# An antibody Fv against a YcfA family protein

This site on a YcfA family protein poses a mixed chemical problem. Its strands expose backbone groups that need hydrogen-bond partners, while nonpolar side chains lie among long, charged ones. A binder has to cover the oily surface without stranding the polar groups beside it.

Target: MAKLPNPTGEELIAALQKIGFCVIRQKGSHVRMKHEDNRVVSIPVHAGKTIGKGLLLKILRDTDLSKDELLDILR

Starting Fv: VH: EVQLVQSGAEVKKPGESLKISCKGSGYNFLENAIGWVRQMPGKGLEWMGLILPRFGITEYSPSFQGQVTISADKSITTAYLQWSSLKASDTAMYYCARIEMEEPPLFPSWGQGTLVTVSS VL: DIVMTQTPLSSPVTLGQPASISCRSSQSLVFQDGEIALSWLQQRPGQPPRLLIYEGSKRFSGVPDRFSGSGAGTDFTLKISRVEAEDVGVYYCMQYYNRPLTFGGGTKVEIK

Here is the predicted structure of the unmutated complex.
């Protein structure tokens, strides 16, 4: 079982871009991304801050990613 | 008044580097994206990519990934398009555009264009 | 990439007469909620592009009502009900259904 990573918002957005998510909205500190298969996710971006575990688990559900898949695209 | 003012025309040789600029004023630079569009002589429009200046997040069209660098300097409300090594095929007009990142994306403002000529 | 095909390439028009520009996409531009992911841009001679129509048929702020957009699925039309001298230029359709954004090849409207 892979451990849950601690990415920043910027790192997570860059990782999601690798698998086809595109930025479609910016509102305040939040970036909304969409994949052509209609998966959507919102990522908070605060300089130097990692994404909290609860929110990261929600993002995995919204993107249909396993922990292992997330770790692979963050590398 | 909203303005996007681009740097002046450039005449370069193949292999030279170039960085052209797009200075935004009259709107919240950090709440909008800046996109770049190429128009080759006598041709149509091509999407190159965008930047979210607030975060430094970029997105490139696949045709331009690795071919150009999009960047921004928030302190002077300026976005940049940059080549490390120009080719003759880079000869074109380059436009920047302000993008209200909505669904749908709106393009309410455009720069005047920067003509880049690359010839030996 | 979604291919956008415009016709005609050139549309010479008598002042005050209508013009009609066609755009065809290689796949549907309609989202599941019915929203149409198509814009029309105008580029007057020597000027940057300007947004005219978004969502297939919605006029952008400050665009005269002689411009109208219609269509669904893969076939879209921009109409100018009465062409004025200031309407000379090249018109592009653009899709934002998928990335990258792609444009039609352009249609030149000119006064004959």
């Amino acid at each position: 079982m892979a451990k849950l990573p601690n990415p920043t918002g910027e790192e997570l957005i860059a990782a999601l871009q690798k698998i086809g998510f595109c930025v479609i909205r910016q509102k305040g500190s939040h970036v909304r991304m969409k994949h052509e298969d209609n998966r959507v996710v919102s990522i908070p971006v605060h300089a130097g801050k990692t994404i909290g575990k609860g929110l990261l688990l929600k993002i995995l559900r919204d993107t249909d990613l396993s922990k292992d898949e997330l770790l692979d695209i963050l590398r | 008044e909203v303005q996007l003012v681009q740097s002046g025309a450039e005449v370069k040789k193949p292999g030279e580097s170039l960085k052209i600029s797009c200075k935004g004023s009259g709107y919240n630079f950090l709440e909008n994206a800046i996109g770049w569009v190429r128009q080759m002589p006598g041709k149509g429009l091509e999407w190159m990519g965008l930047i979210l200046p607030r975060f430094g997040i970029t997105e490139y069209s696949p045709s331009f990934q690795g071919q150009v660098t999009i960047s921004a300097d928030k302190s002077i409300t300026t976005a940049y398009l940059q080549w490390s090594s120009l080719k003759a095929s880079d000869t074109a007009m380059y436009y920047c555009a302000r993008i209200e990142m909505e669904e749908p994306p709106l393009f309410p403002s455009w720069g005047q264009g920067t003509l880049v000529t690359v010839s030996s | 990439d979604i291919v956008m095909t415009q016709t005609p390439l050139s549309s010479p028009v008598t002042l005050g007469q209508p013009a009609s520009i066609s755009c065809r996409s290689s796949q549907s531009l309609v989202f599941q909620d019915g929203e149409i992911a198509l814009s029309w841009l105008q580029q007057r001679p020597g000027q940057p592009p300007r947004l005219l129509i978004y969502e297939g048929s919605k006029r952008f702020s400050g665009v005269p009502d002689r411009f109208s957009g219609s269509g669904a699925g893969t076939d879209f039309t921009l109409k100018i009900s009465r062409v004025e001298a200031e309407d000379v230029g090249v018109y592009y359709c653009m899709q934002y259904y998928n990335r990258p954004l792609t444009f039609g090849g352009g249609t030149k409207v000119e006064i004959k």

Every structure and outcome here is a prediction from a modeled interface, not a measurement. Numbering runs sequentially along each chain. Binder residues are marked heavy or light, and all others belong to the target. Each variant is built on, and compared with, the best design so far, called the template.

## The rim of the interface

Under the variant with heavy T58I, heavy P105M and light Y97L, interaction with the target is predicted to be essentially unaffected. Heavy Ile58 keeps the threonine's backbone hydrogen bond to Gln17, and heavy Met105 finds no steady partner. Light Leu97 and light Asn98 gain hydrogen bonds to Lys34, while heavy Leu52 leaves Val31. The template stays.

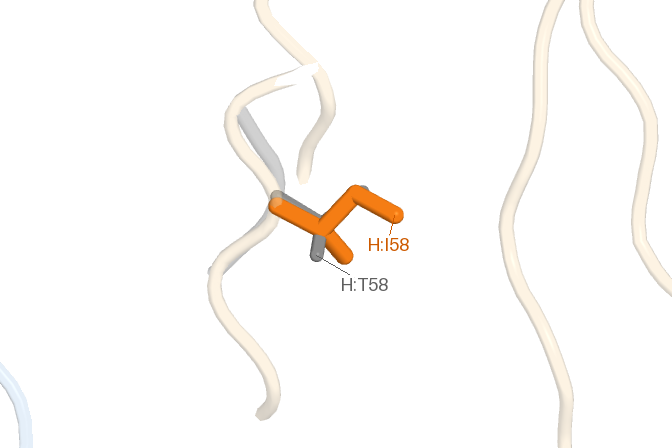
Heavy T58I is shown with the old side chain gray and the new one orange; target residues, blue in close-ups, are too distant to appear here. Dashes in these pictures mark polar contacts in a single prediction; only those that persist from model to model count as bonds in the text.

Heavy E31D with heavy F107L is expected to lower affinity sharply. Heavy Glu31 in CDR-H1 grazes Gln26 and Gly28, whereas the shorter aspartate grazes only Gln26. Heavy position 107 has no lasting contact either way, so the contacts do not explain so large a loss.

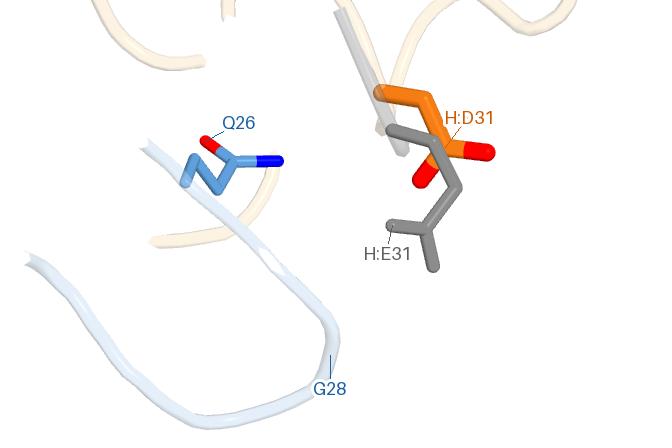
Heavy E31D is shown with the target's Gln26 and Gly28.

If heavy E31D, heavy E103K and light A37F are made, the binder is predicted to bind better. Heavy Asp31 only skims Gln26, heavy Lys103 loosens the glutamate's packing on Ile24, and light Phe37 has no steady target contact. The gain may be indirect, since light Phe31 in CDR-L1 now rests against Lys34, Asn38 and Val40. All three mutations enter the template.

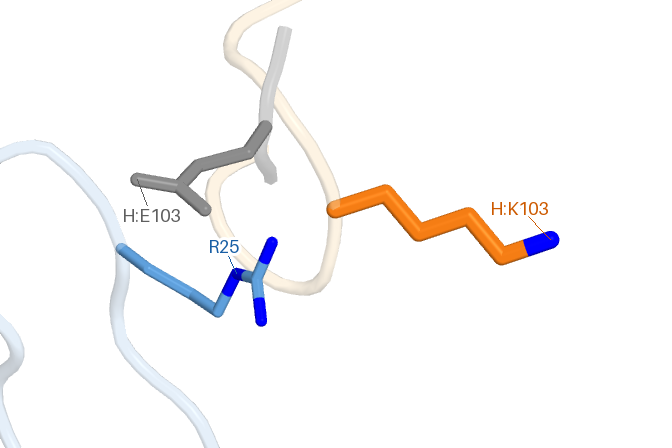
Heavy E103K appears near the target's Arg25, with the old binder laid onto the new pose.

## The strand around Cys22 and Val23, and nearby Lys34

Under heavy E59I, heavy K103D and light F31Q, the modeled interaction is strongly disfavoured. In the template, heavy Glu59 lies against Cys22 and hydrogen-bonds to the Val23 backbone, which an isoleucine side chain cannot do. Light Gln31 also lacks the ring that covers Val40. Either loss could matter, but the variant cannot be reliably placed on the target.

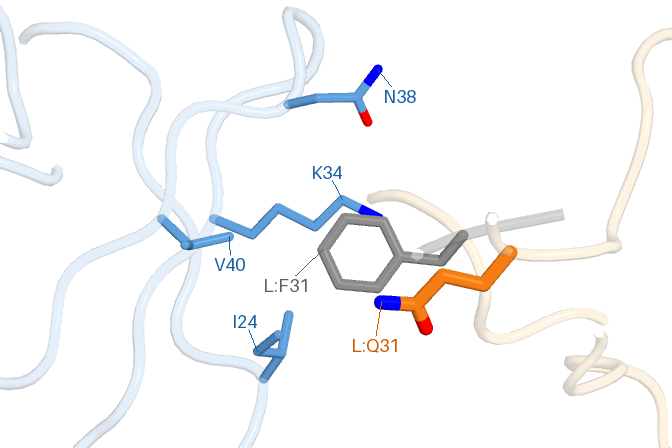
Light F31Q is shown with the target's Ile24, Lys34, Asn38 and Val40.

Heavy D31N, R54L and E59I together are expected to lower affinity greatly. No dependable binding geometry emerges. Heavy Asp31 and heavy Arg54 make only glancing contacts in the template, so suspicion falls again on the loss of heavy Glu59, though it is not tested alone.

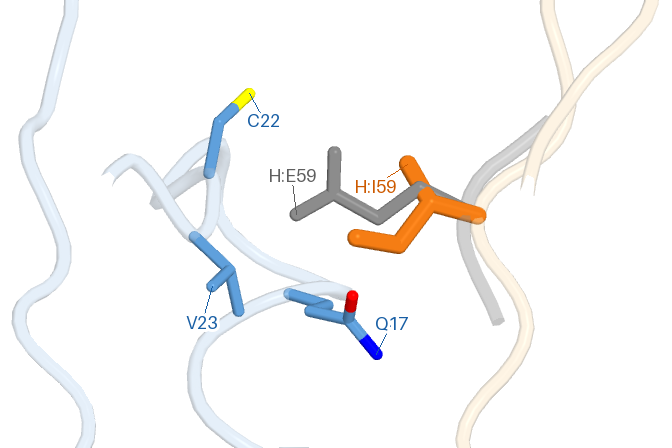
Heavy E59I is shown with the target's Gln17, Cys22 and Val23.

If heavy L30T, K103S and P104Y are made with light Y97A, the binder is predicted to bind about equally well. Heavy Thr30 retains the backbone hydrogen bond to Gln26, and light Ala97 retains the one to Lys34. The light-chain tyrosine's packing on Lys34 and bond to Asn38 disappear, perhaps offset by a backbone bond from heavy Ser103 to Arg25. The template is unchanged.

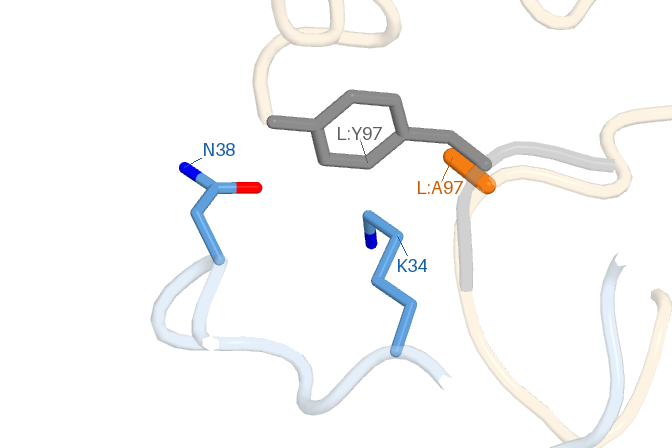
Light Y97A is shown with the target's Lys34 and Asn38.

Under light N98Q and R99K, interaction is predicted to be disfavoured. In CDR-L3, light Gln98 loses the asparagine's hydrogen bond to Lys34. Light Lys99 still meets Cys22 but loses the arginine's bond to the Val23 backbone. New bonds elsewhere, including light Tyr96 to that backbone, apparently fail to compensate, suggesting that reach and geometry matter even in conservative swaps.

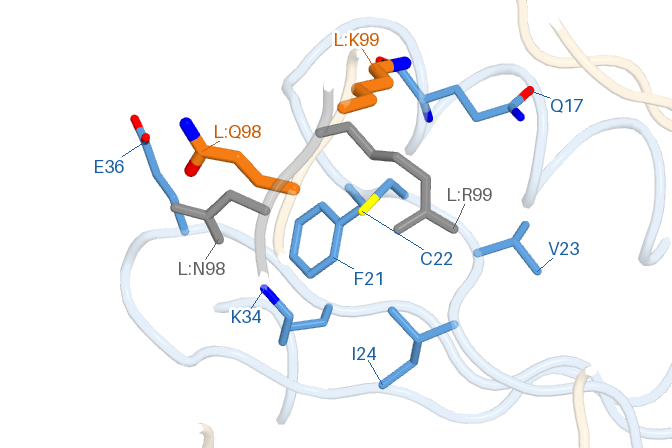
Light R99K and N98Q are shown with target residues including Cys22, Val23, Lys34 and Glu36.

Heavy R54Y, heavy F55Y and light R99I are expected to weaken binding severely. The bound arrangement becomes uncertain, so explanations are tentative. Heavy Phe55 nestles among Gln26, Ser29, Val31 and Val45, where an added hydroxyl may fit poorly, and light Ile99 cannot supply the arginine's side-chain hydrogen bonding.

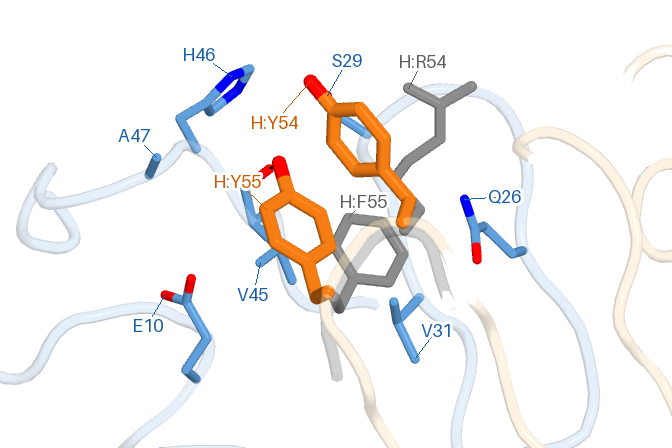
Heavy F55Y and R54Y are shown with target residues including Gln26, Ser29, Val31 and Val45.

If light Y97L and L101F are made, predicted binding improves. Light Leu97 only brushes Lys34, giving up the tyrosine's bonds to Lys34 and Asn38, and light position 101 makes no steady contact before or after. The contacts do not account for the gain, though a change in how CDR-L3 is supported might. Both mutations join the template.

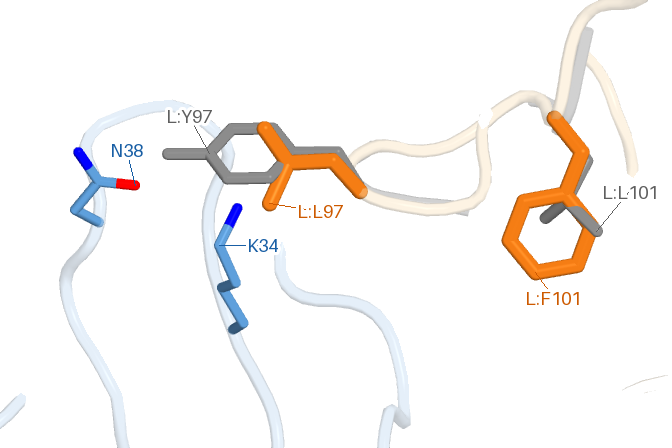
Light Y97L and L101F are shown with the target's Lys34 and Asn38.

## From the helix at Gln17 to the strand at Gln26

Under heavy R54H, E59Y and E102W, the computed interaction is strongly disfavoured. Heavy His54 remains peripheral, and heavy Trp102 leans on Lys27 as the glutamate does. Heavy Tyr59 preserves the Cys22 and Val23 contacts and adds Gln17. However, heavy Ile57 shifts from Ile13 to Gln17 and heavy Thr58 loses its bond there, so the larger ring may displace CDR-H2 along the helix.

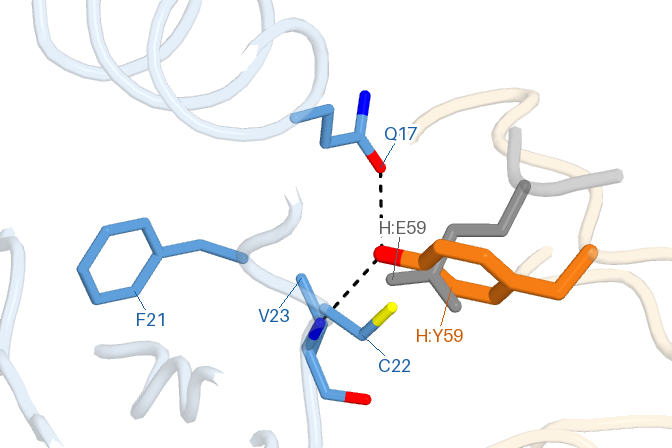
Heavy E59Y is shown with the target's Gln17, Phe21, Cys22 and Val23.

Heavy M101L with light N98D is expected to reduce affinity steeply. Heavy Leu101 in CDR-H3 keeps the backbone pairing with Gln26 but, being shorter and branched, misses Val23, which methionine reaches. Light Asp98 turns the hydrogen bond with Lys34 into a salt bridge, which may not repay the cost of stripping water from the charges.

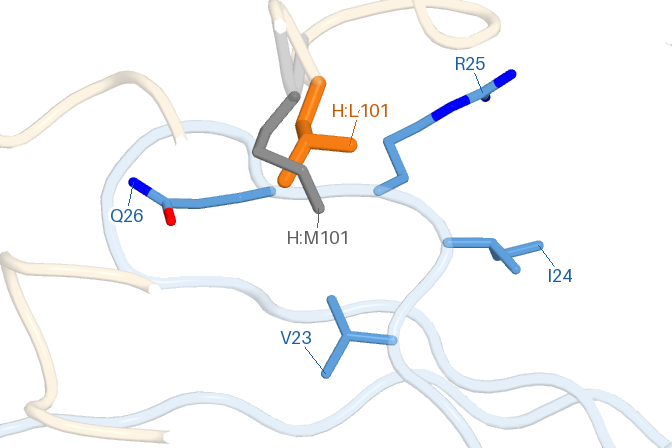
Heavy M101L is shown with the target's Val23, Ile24, Arg25 and Gln26.

If heavy L30G, L52T, F55H and M101R are made, the binder is predicted to bind far worse. No trustworthy placement results. Heavy Leu52, heavy Phe55 and heavy Met101 between them cover Val23, Val31 and Val45, and polar or charged replacements probably suit those valines badly.

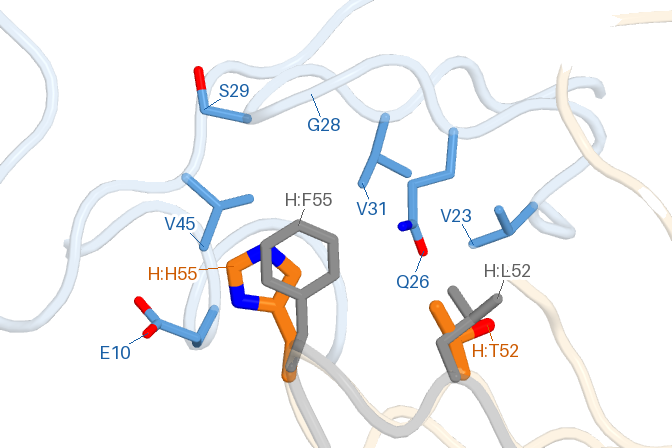
Heavy F55H and L52T, laid onto the template's pose, appear with target residues including Val23, Val31 and Val45.

Under heavy D31S and M101Q, interaction is predicted to be heavily disfavoured. Heavy position 31 stays at the fringe of Gln26. Heavy Gln101 still lies along Arg25 and Gln26 and bonds to the latter's backbone, but it loses Val23, as leucine does. That shared loss suggests Val23 needs nonpolar cover from CDR-H3, although neither variant isolates the effect.

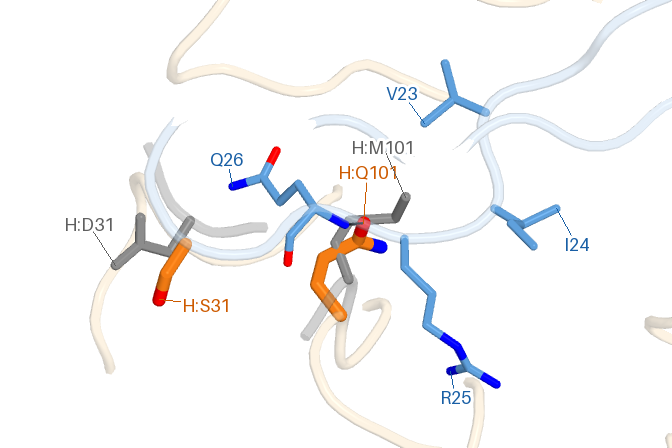
Heavy M101Q and D31S are shown with the target's Val23 through Gln26.

Heavy L52M with light F31Y and L97W is expected to lower affinity greatly. Heavy Met52 keeps Val23 and adds Gln26, and light Trp97 gains a backbone bond to Lys34. Light Tyr31, however, loses the phenylalanine's hold on Lys34 and Asn38, a plausible source of the damage.

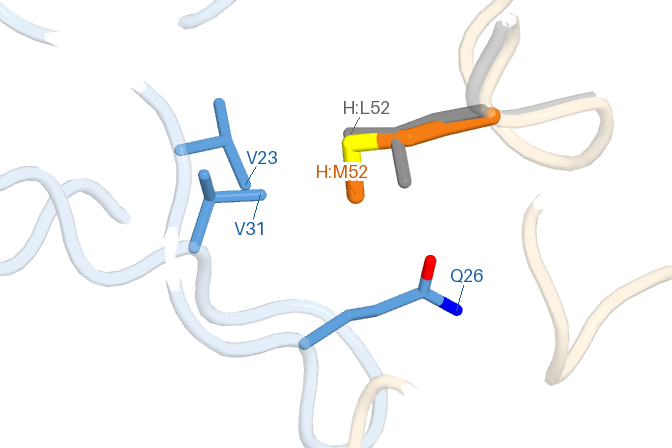
Heavy L52M is shown with the target's Val23, Gln26 and Val31.

If heavy T58I, P104G, P105M and F107L are made, the binder is predicted to bind better. Heavy Met105 settles on Val23 and Ile24, where the proline has no steady contact. Heavy Phe55 trades Gln26 and Ser29 for the helix residues Glu10 and Ile13, and heavy Ile57 adds Ala14, while the backbone bonds from heavy positions 30 and 58 lapse. Heavy P105M finds no partner in the first variant, so replacing both prolines may be what frees the loop, though the backgrounds differ in other ways. All four mutations are carried forward.

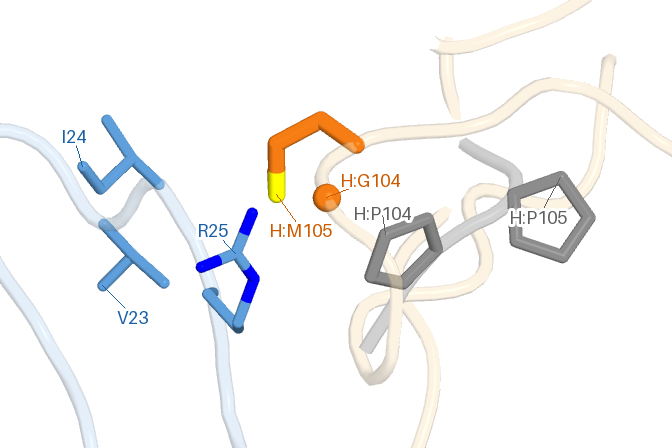
Heavy P105M and P104G appear with the target's Val23, Ile24 and Arg25, with the old binder laid onto the new pose.

Under heavy E59K, E102W and G104D with light R99Y, the modeled interaction is strongly disfavoured. The variant has no well-defined position on the target. The three heavy positions touch it only lightly in the template, whereas light Arg99 engages Cys22 and the Val23 backbone. Losing that arginine is a reasonable suspect, as is the charge reversal at heavy position 59.

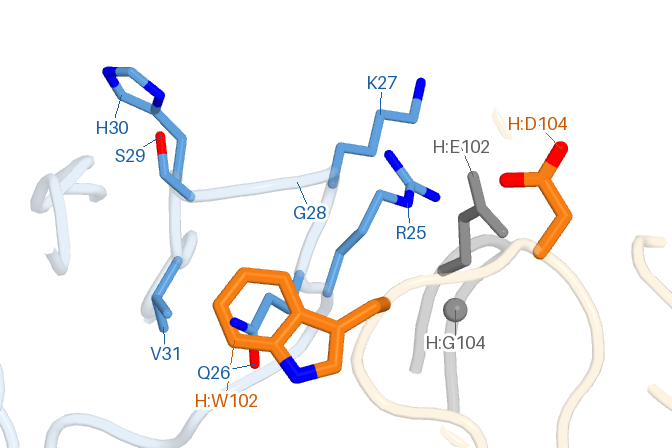
Heavy E102W and G104D, laid onto the template's pose, appear with the target's Arg25 through Val31.

## The whole interface

The best design carries heavy E31D, T58I, E103K, P104G, P105M and F107L, with light A37F, Y97L and L101F. It is predicted to bind far better than the starting Fv, through a confidently modeled interface.

Final Fv: VH: EVQLVQSGAEVKKPGESLKISCKGSGYNFLDNAIGWVRQMPGKGLEWMGLILPRFGIIEYSPSFQGQVTISADKSITTAYLQWSSLKASDTAMYYCARIEMEKGMLLPSWGQGTLVTVSS VL: DIVMTQTPLSSPVTLGQPASISCRSSQSLVFQDGEIFLSWLQQRPGQPPRLLIYEGSKRFSGVPDRFSGSGAGTDFTLKISRVEAEDVGVYYCMQYLNRPFTFGGGTKVEIK

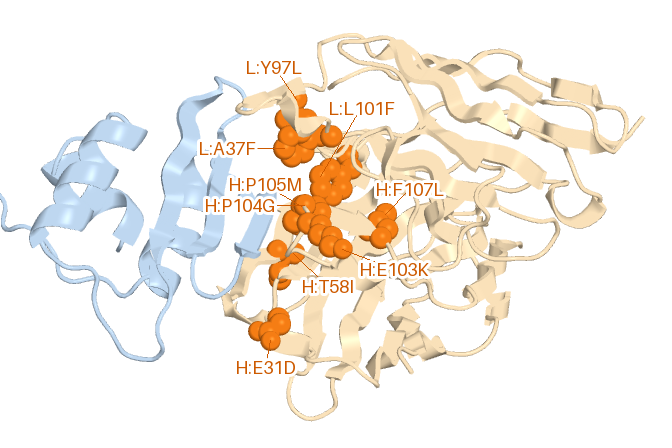
The final complex shows the target in pale blue and the binder in pale orange, with side chains that differ from the start as orange spheres.

The predictions favor nonpolar cover from the heavy chain: heavy Leu52 and heavy Met105 over Val23, heavy Phe55 between the helix and Val31 and Val45, and heavy Ile57 along the helix. Heavy Met101 pairs backbone to backbone with Gln26, and a flexible heavy Gly104 may help the loop fit.

From the light chain they favor a plain aromatic ring, light Phe31, against Lys34, Asn38 and Val40, alongside well-placed polar groups. Light Arg99 bonds to the Val23 backbone, light Asn98 to Lys34 and light Gln32 to Arg32, while light Glu35 forms a salt bridge with Arg25.

They argue against adding polarity over the valines, turning heavy Phe55 or light Phe31 into tyrosine, and replacing heavy Glu59, heavy Met101, light Asn98 or light Arg99. Each of these warnings rests on combined mutations. Bulkier residues that add contacts deserve caution too, since predicted binding can fall when neighbouring contacts slip.